Interviewer: What is the target, and where is the site?

Designer: It is a DUF2325 domain-containing protein from Desulfurella, possibly just one domain of it. The site spans a strand and nearby helices and loops.

Interviewer: The target sequence is: MCVLVVGGMDRLEDDYIKVANKMGIKLKVFTKRVTDFSSKIGEVDALIVFTNKVSHPAKNQVAKFSKKTNKPVFLCHSCGICSLKNALKELKDSIEPKR

The starting nanobody is: QVQLVESGGGSVQAGGSLRLSCVASGDISRIFVVGWFRQAPGKEREGVAALLTRSGKTYYADSVKGRFTVSLDNAKNTVYLQMNSLKPEDTALYYCAARGYILDYDHLDPDYDYWGQGTQVTVSA

How should I read the results?

Designer: Every structure and effect on binding here is computed, not measured. Numbering is sequential along each chain, without an antibody scheme. Each candidate adds mutations to the template, the best binder so far. The starting template has no reliable pose on the target.

Interviewer: How would you classify the effect of I102M and D104L on binding?

Designer: Decreased, by prediction. These CDR3 mutations make one hydrophobic side chain more flexible and replace an acid with leucine. No dependable pose emerges, so contacts cannot explain the drop.

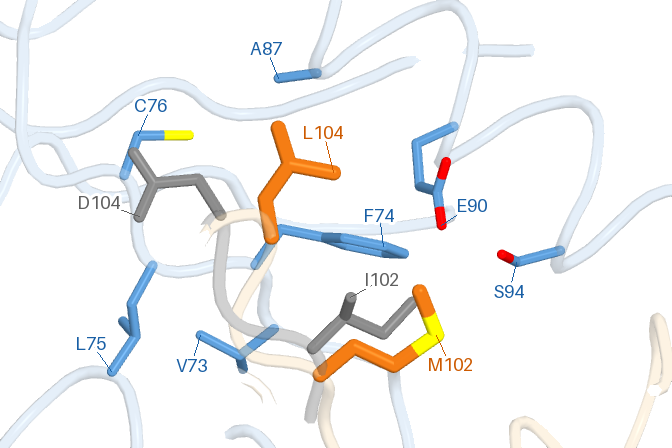
I102M and D104L with target V73, F74 and L75; old side chains are gray, new ones orange and target residues blue. Dashes in these pictures mark polar contacts in a single prediction; the discussion ignores those that don't recur across predictions.

Interviewer: Would L52F with R54Q make a stronger or weaker binder?

Designer: Neither; predicted binding is comparable. In CDR2, the larger F52 grazes target E90 and the now neutral Q54 rests against target S94. These modest contacts bring no clear advantage, so the template stays.

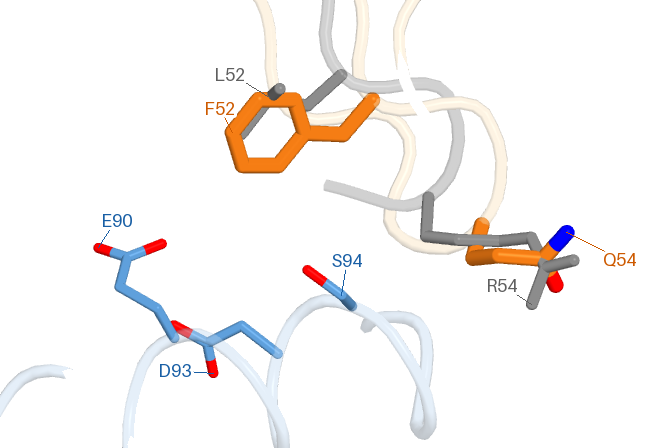
L52F and R54Q with target E90, D93 and S94.

Interviewer: Are Y101D and I102L likely to reinforce the interaction?

Designer: No, they are predicted to undermine it. CDR3 trades an aromatic ring for an acid and reshapes its hydrophobic neighbor, with no trustworthy pose to show why that hurts.

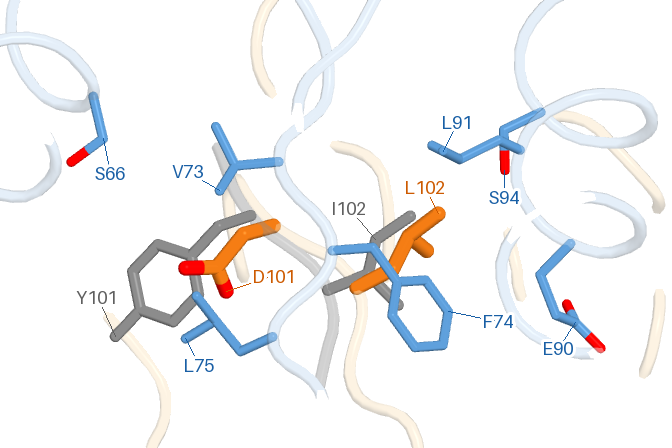
Y101D and I102L with target S66, V73 and F74.

Interviewer: Could D104E and Y114I give a tighter hold?

Designer: No, the modelled hold is looser. One lengthens a CDR3 acid and the other removes a ring late in that loop. Placement remains uncertain, as does the cause.

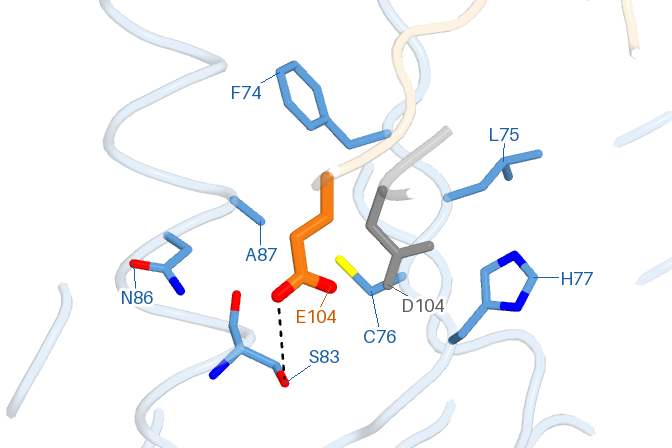
D104E with target F74, L75 and C76.

Interviewer: Tell me what S55D and Y101K do to affinity.

Designer: They lower predicted affinity. CDR2 gains a negative charge and CDR3 a positive one, but there is no settled pose in which to identify partners.

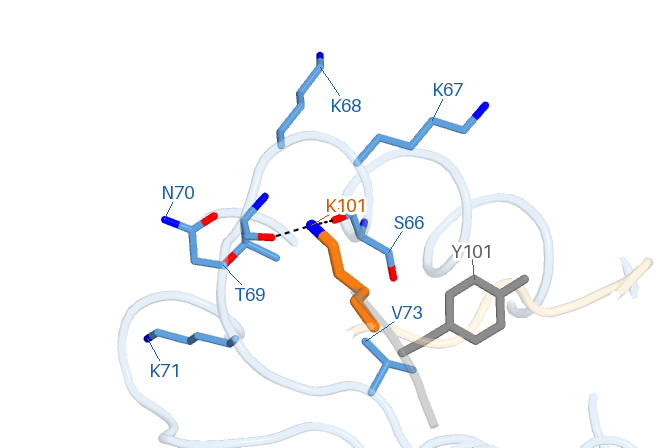
Y101K with target S66, N70 and K71.

Interviewer: Do Y101I and Y105F leave binding better or worse than the template's?

Designer: Far better, as computed, and this becomes the template. A defined pose appears. In CDR3, I101 nestles against target S66 and N70 and forms a backbone-to-backbone hydrogen bond with V73 in the target strand. Binder F105 meets target F74, A87 and E90. Both mutations remove a hydroxyl, plausibly making burial easier, though neither can be credited alone.

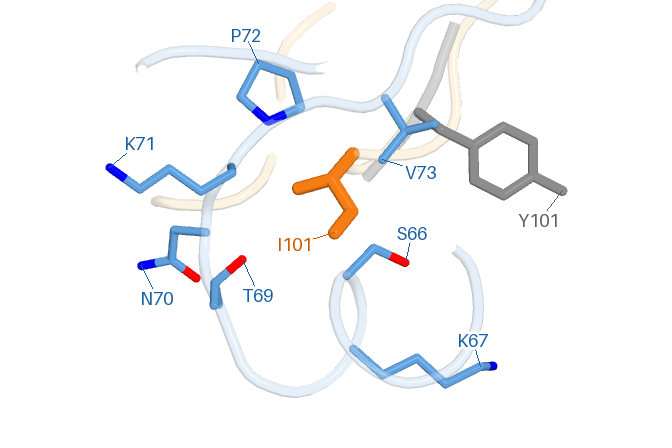
Y101I with target S66, N70 and V73.

Interviewer: Classify the effect of D104T with H107K.

Designer: Predicted binding increases, and both CDR3 mutations carry forward. Binder H107 only brushes target E90, whereas K107 lies against it and forms a salt bridge, as suits a long, positive side chain. Binder T104 skims target F74 and L75, much as the aspartate skims L75. Binder F105 also gains target C76 and N86. The bridge is a plausible contributor, but its effect is not isolated.

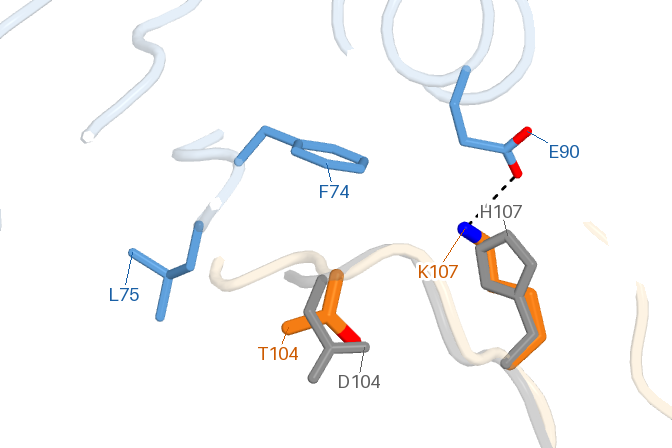
D104T and H107K with target F74, L75 and E90.

Interviewer: With S29Q and F32S, would you call the binder stronger or weaker?

Designer: Much weaker, in the prediction. In CDR1, position 29 has no consistent contact either way, but F32 covers target P72 and I95, and the small, polar serine loses both. Elsewhere, binder K57 loses its salt bridge to target E90, and binder L52 and K107 lose packing. Uncovering that hydrophobic patch may unsettle the other loops.

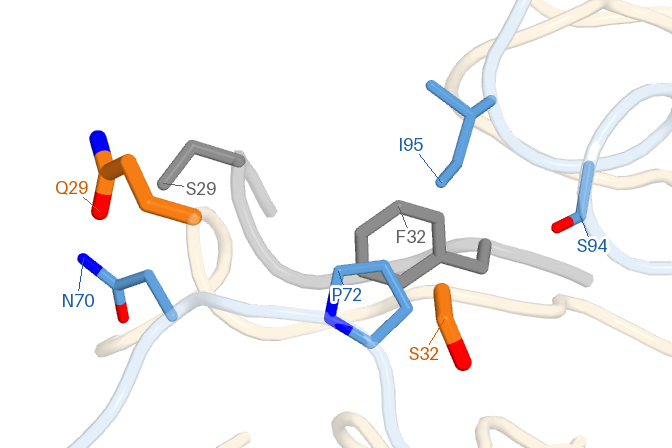
S29Q and F32S with target N70, P72 and I95.

Interviewer: Is the interaction likely to be reinforced by F32A and L52D?

Designer: No, it is expected to be badly undermined. Alanine also falls short of target P72 and I95. Binder L52 leans on target D93, while D52 merely grazes target S94; two nearby acids may repel. Binder R54, S55 and K57 also lose contacts, and either mutation could be responsible.

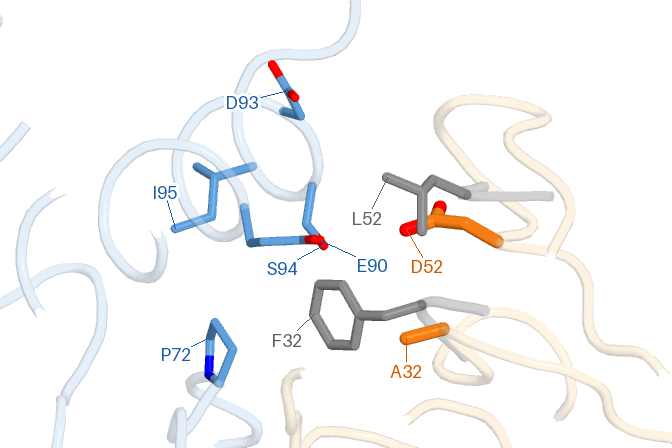
F32A and L52D with target P72, D93 and I95.

Interviewer: Could R54I and S55A tighten the hold?

Designer: No, the computed hold is far looser. Binder position 54 shifts from target S94 and I95 to I95, E96 and P97. Binder A55 still touches target D93 but lacks serine's hydrogen bond to its backbone. Target E90 also loses its bridge to binder K57 and packing with binder K107. Nonpolar contact seems a poor substitute for these polar links.

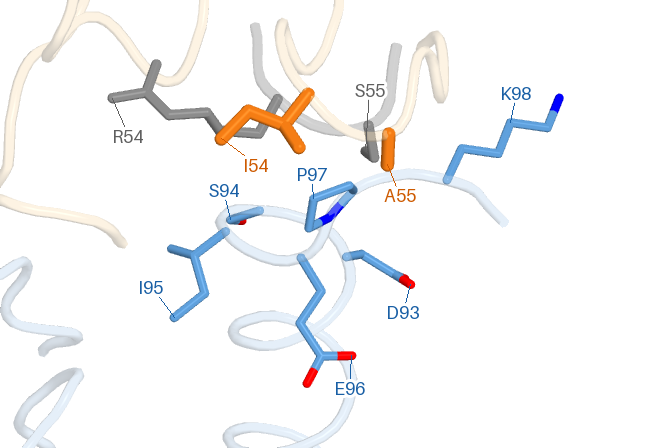
R54I and S55A with target D93, I95 and P97.

Interviewer: What do Y59L and F105I do to affinity?

Designer: They sharply lower predicted affinity, and the pose becomes unreliable. Leucine cannot supply the hydrogen bond from CDR2's Y59 to target E90, and isoleucine probably cannot fill the broad space that binder F105 occupies between the target's strand and helix.

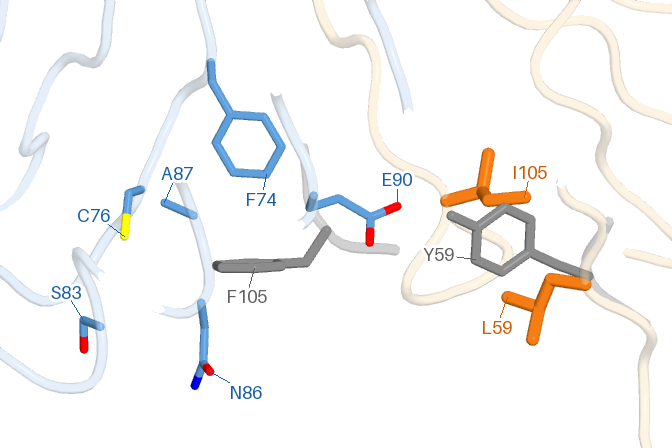
Y59L and F105I overlaid on the template's pose, with target F74, A87 and E90.

Interviewer: Is binding better or worse with L103F and F105Y?

Designer: Far worse, as modelled. In CDR3, F103 keeps leucine's backbone bonds to target V73 and L75 and its contact with target F74, adding target P72 and S94. Binder Y105, however, keeps only target F74 and E90, losing C76, N86 and A87. Its hydroxyl may fit poorly, or the bulkier F103 may displace the loop.

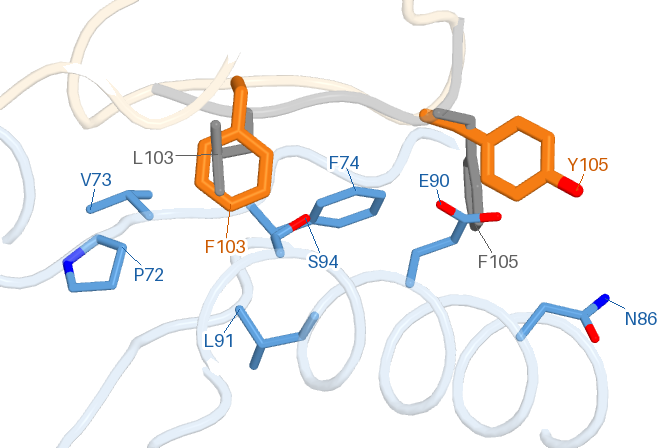
L103F and F105Y with target P72, F74 and E90.

Interviewer: How do you classify the effect of I101F and T104D?

Designer: Predicted binding is greatly decreased, with no dependable pose. Binder I101 fits against target S66, N70 and K71, where a ring may be too bulky. Position 104 makes only glancing contact, and an earlier template holds its pose with aspartate there, so suspicion falls more on I101F, without proof.

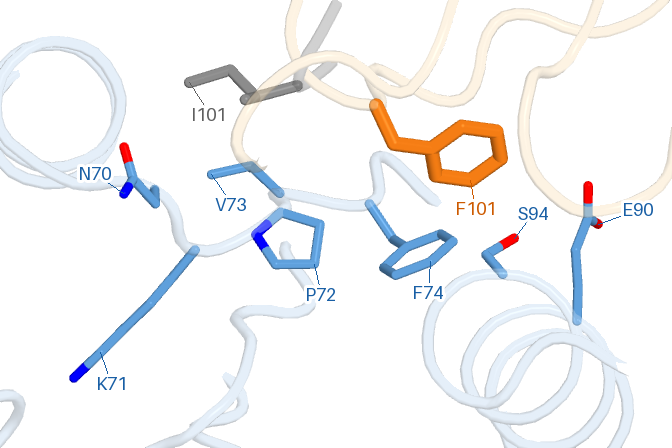
I101F with target N70, K71 and V73.

Interviewer: Would R30Y and F105D make the binder stronger or weaker?

Designer: Far weaker, by prediction, and its placement is uncertain. In CDR1, tyrosine replaces an arginine that hydrogen-bonds to target N70. In CDR3, a short acid replaces the ring beside target F74 and E90, which could both sacrifice hydrophobic packing and introduce repulsion.

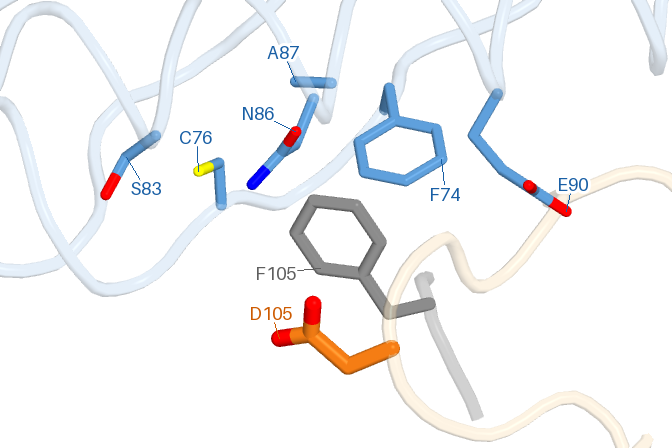
F105D overlaid on the template's pose, with target F74, C76 and E90.

Interviewer: Are F32L and S55V likely to reinforce the interaction?

Designer: No, they are predicted to weaken it greatly. Binder L32 still reaches target P72 and I95, though perhaps less snugly than a ring. Binder V55 touches target D93 without serine's hydrogen bond, and binder K57 loses its packing there. This again suggests the serine hydroxyl matters, although it never changes alone.

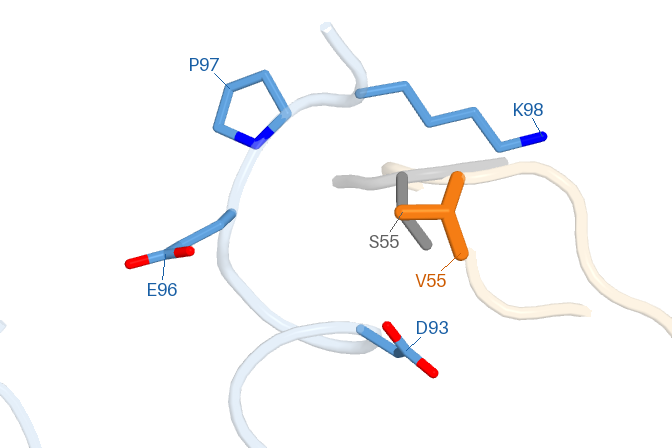
S55V with target D93, E96 and P97.

Interviewer: Could R30N and D109N give a tighter hold?

Designer: Yes, a tighter predicted hold, and both are kept. Binder N30 stays against target N70 but loses arginine's hydrogen bond, while CDR3 position 109 has no lasting contact before or after. Each mutation removes a charge, but the contacts do not explain the gain.

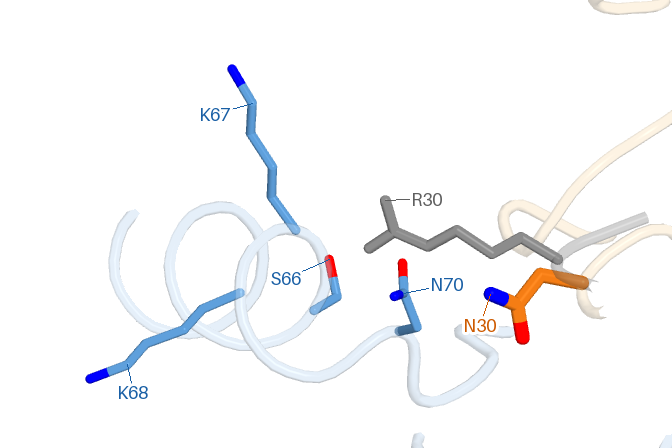
R30N with target S66, K67 and N70.

Interviewer: Which candidate is best overall?

Designer: The one carrying R30N, Y101I, D104T, Y105F, H107K and D109N, which is predicted to bind far better than the start.

Its sequence is: QVQLVESGGGSVQAGGSLRLSCVASGDISNIFVVGWFRQAPGKEREGVAALLTRSGKTYYADSVKGRFTVSLDNAKNTVYLQMNSLKPEDTALYYCAARGIILTFDKLNPDYDYWGQGTQVTVSA

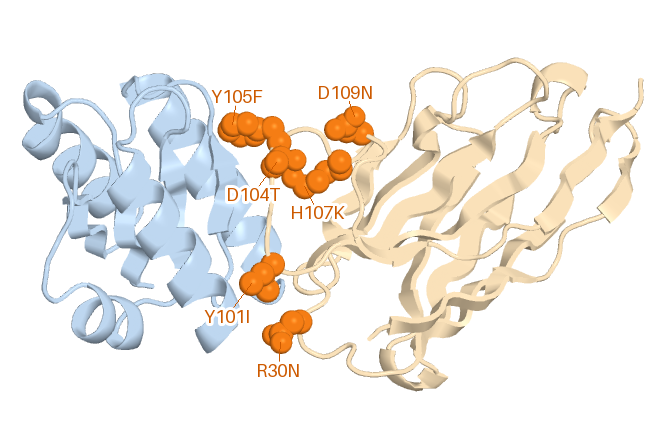
The final complex, with the target pale blue, the binder pale orange and side chains that differ from the start as orange spheres.

Interviewer: What does this target want from a binder?

Designer: The predictions favor a CDR3 that pairs its backbone with target V73 and L75, using aliphatic side chains at binder positions 101 to 103, plus phenylalanine at 105 between the target's strand and helix. They also favor binder F32 over target P72 and I95, with binder L52 and R54 along the helix.

Around that packing, they favor polar partners for the target's acids: binder K57, Y59 and K107 for target E90, binder K57 again for target D93, and the hydroxyl of binder S55 for that aspartate's backbone.

Because the mutations come in pairs, individual preferences remain inferences. Still, the predictions argue against shrinking binder F32, putting an acid at 52, removing the hydroxyls at 55 or 59, placing a ring or charge at 101, or exchanging F105 for tyrosine, isoleucine or aspartate.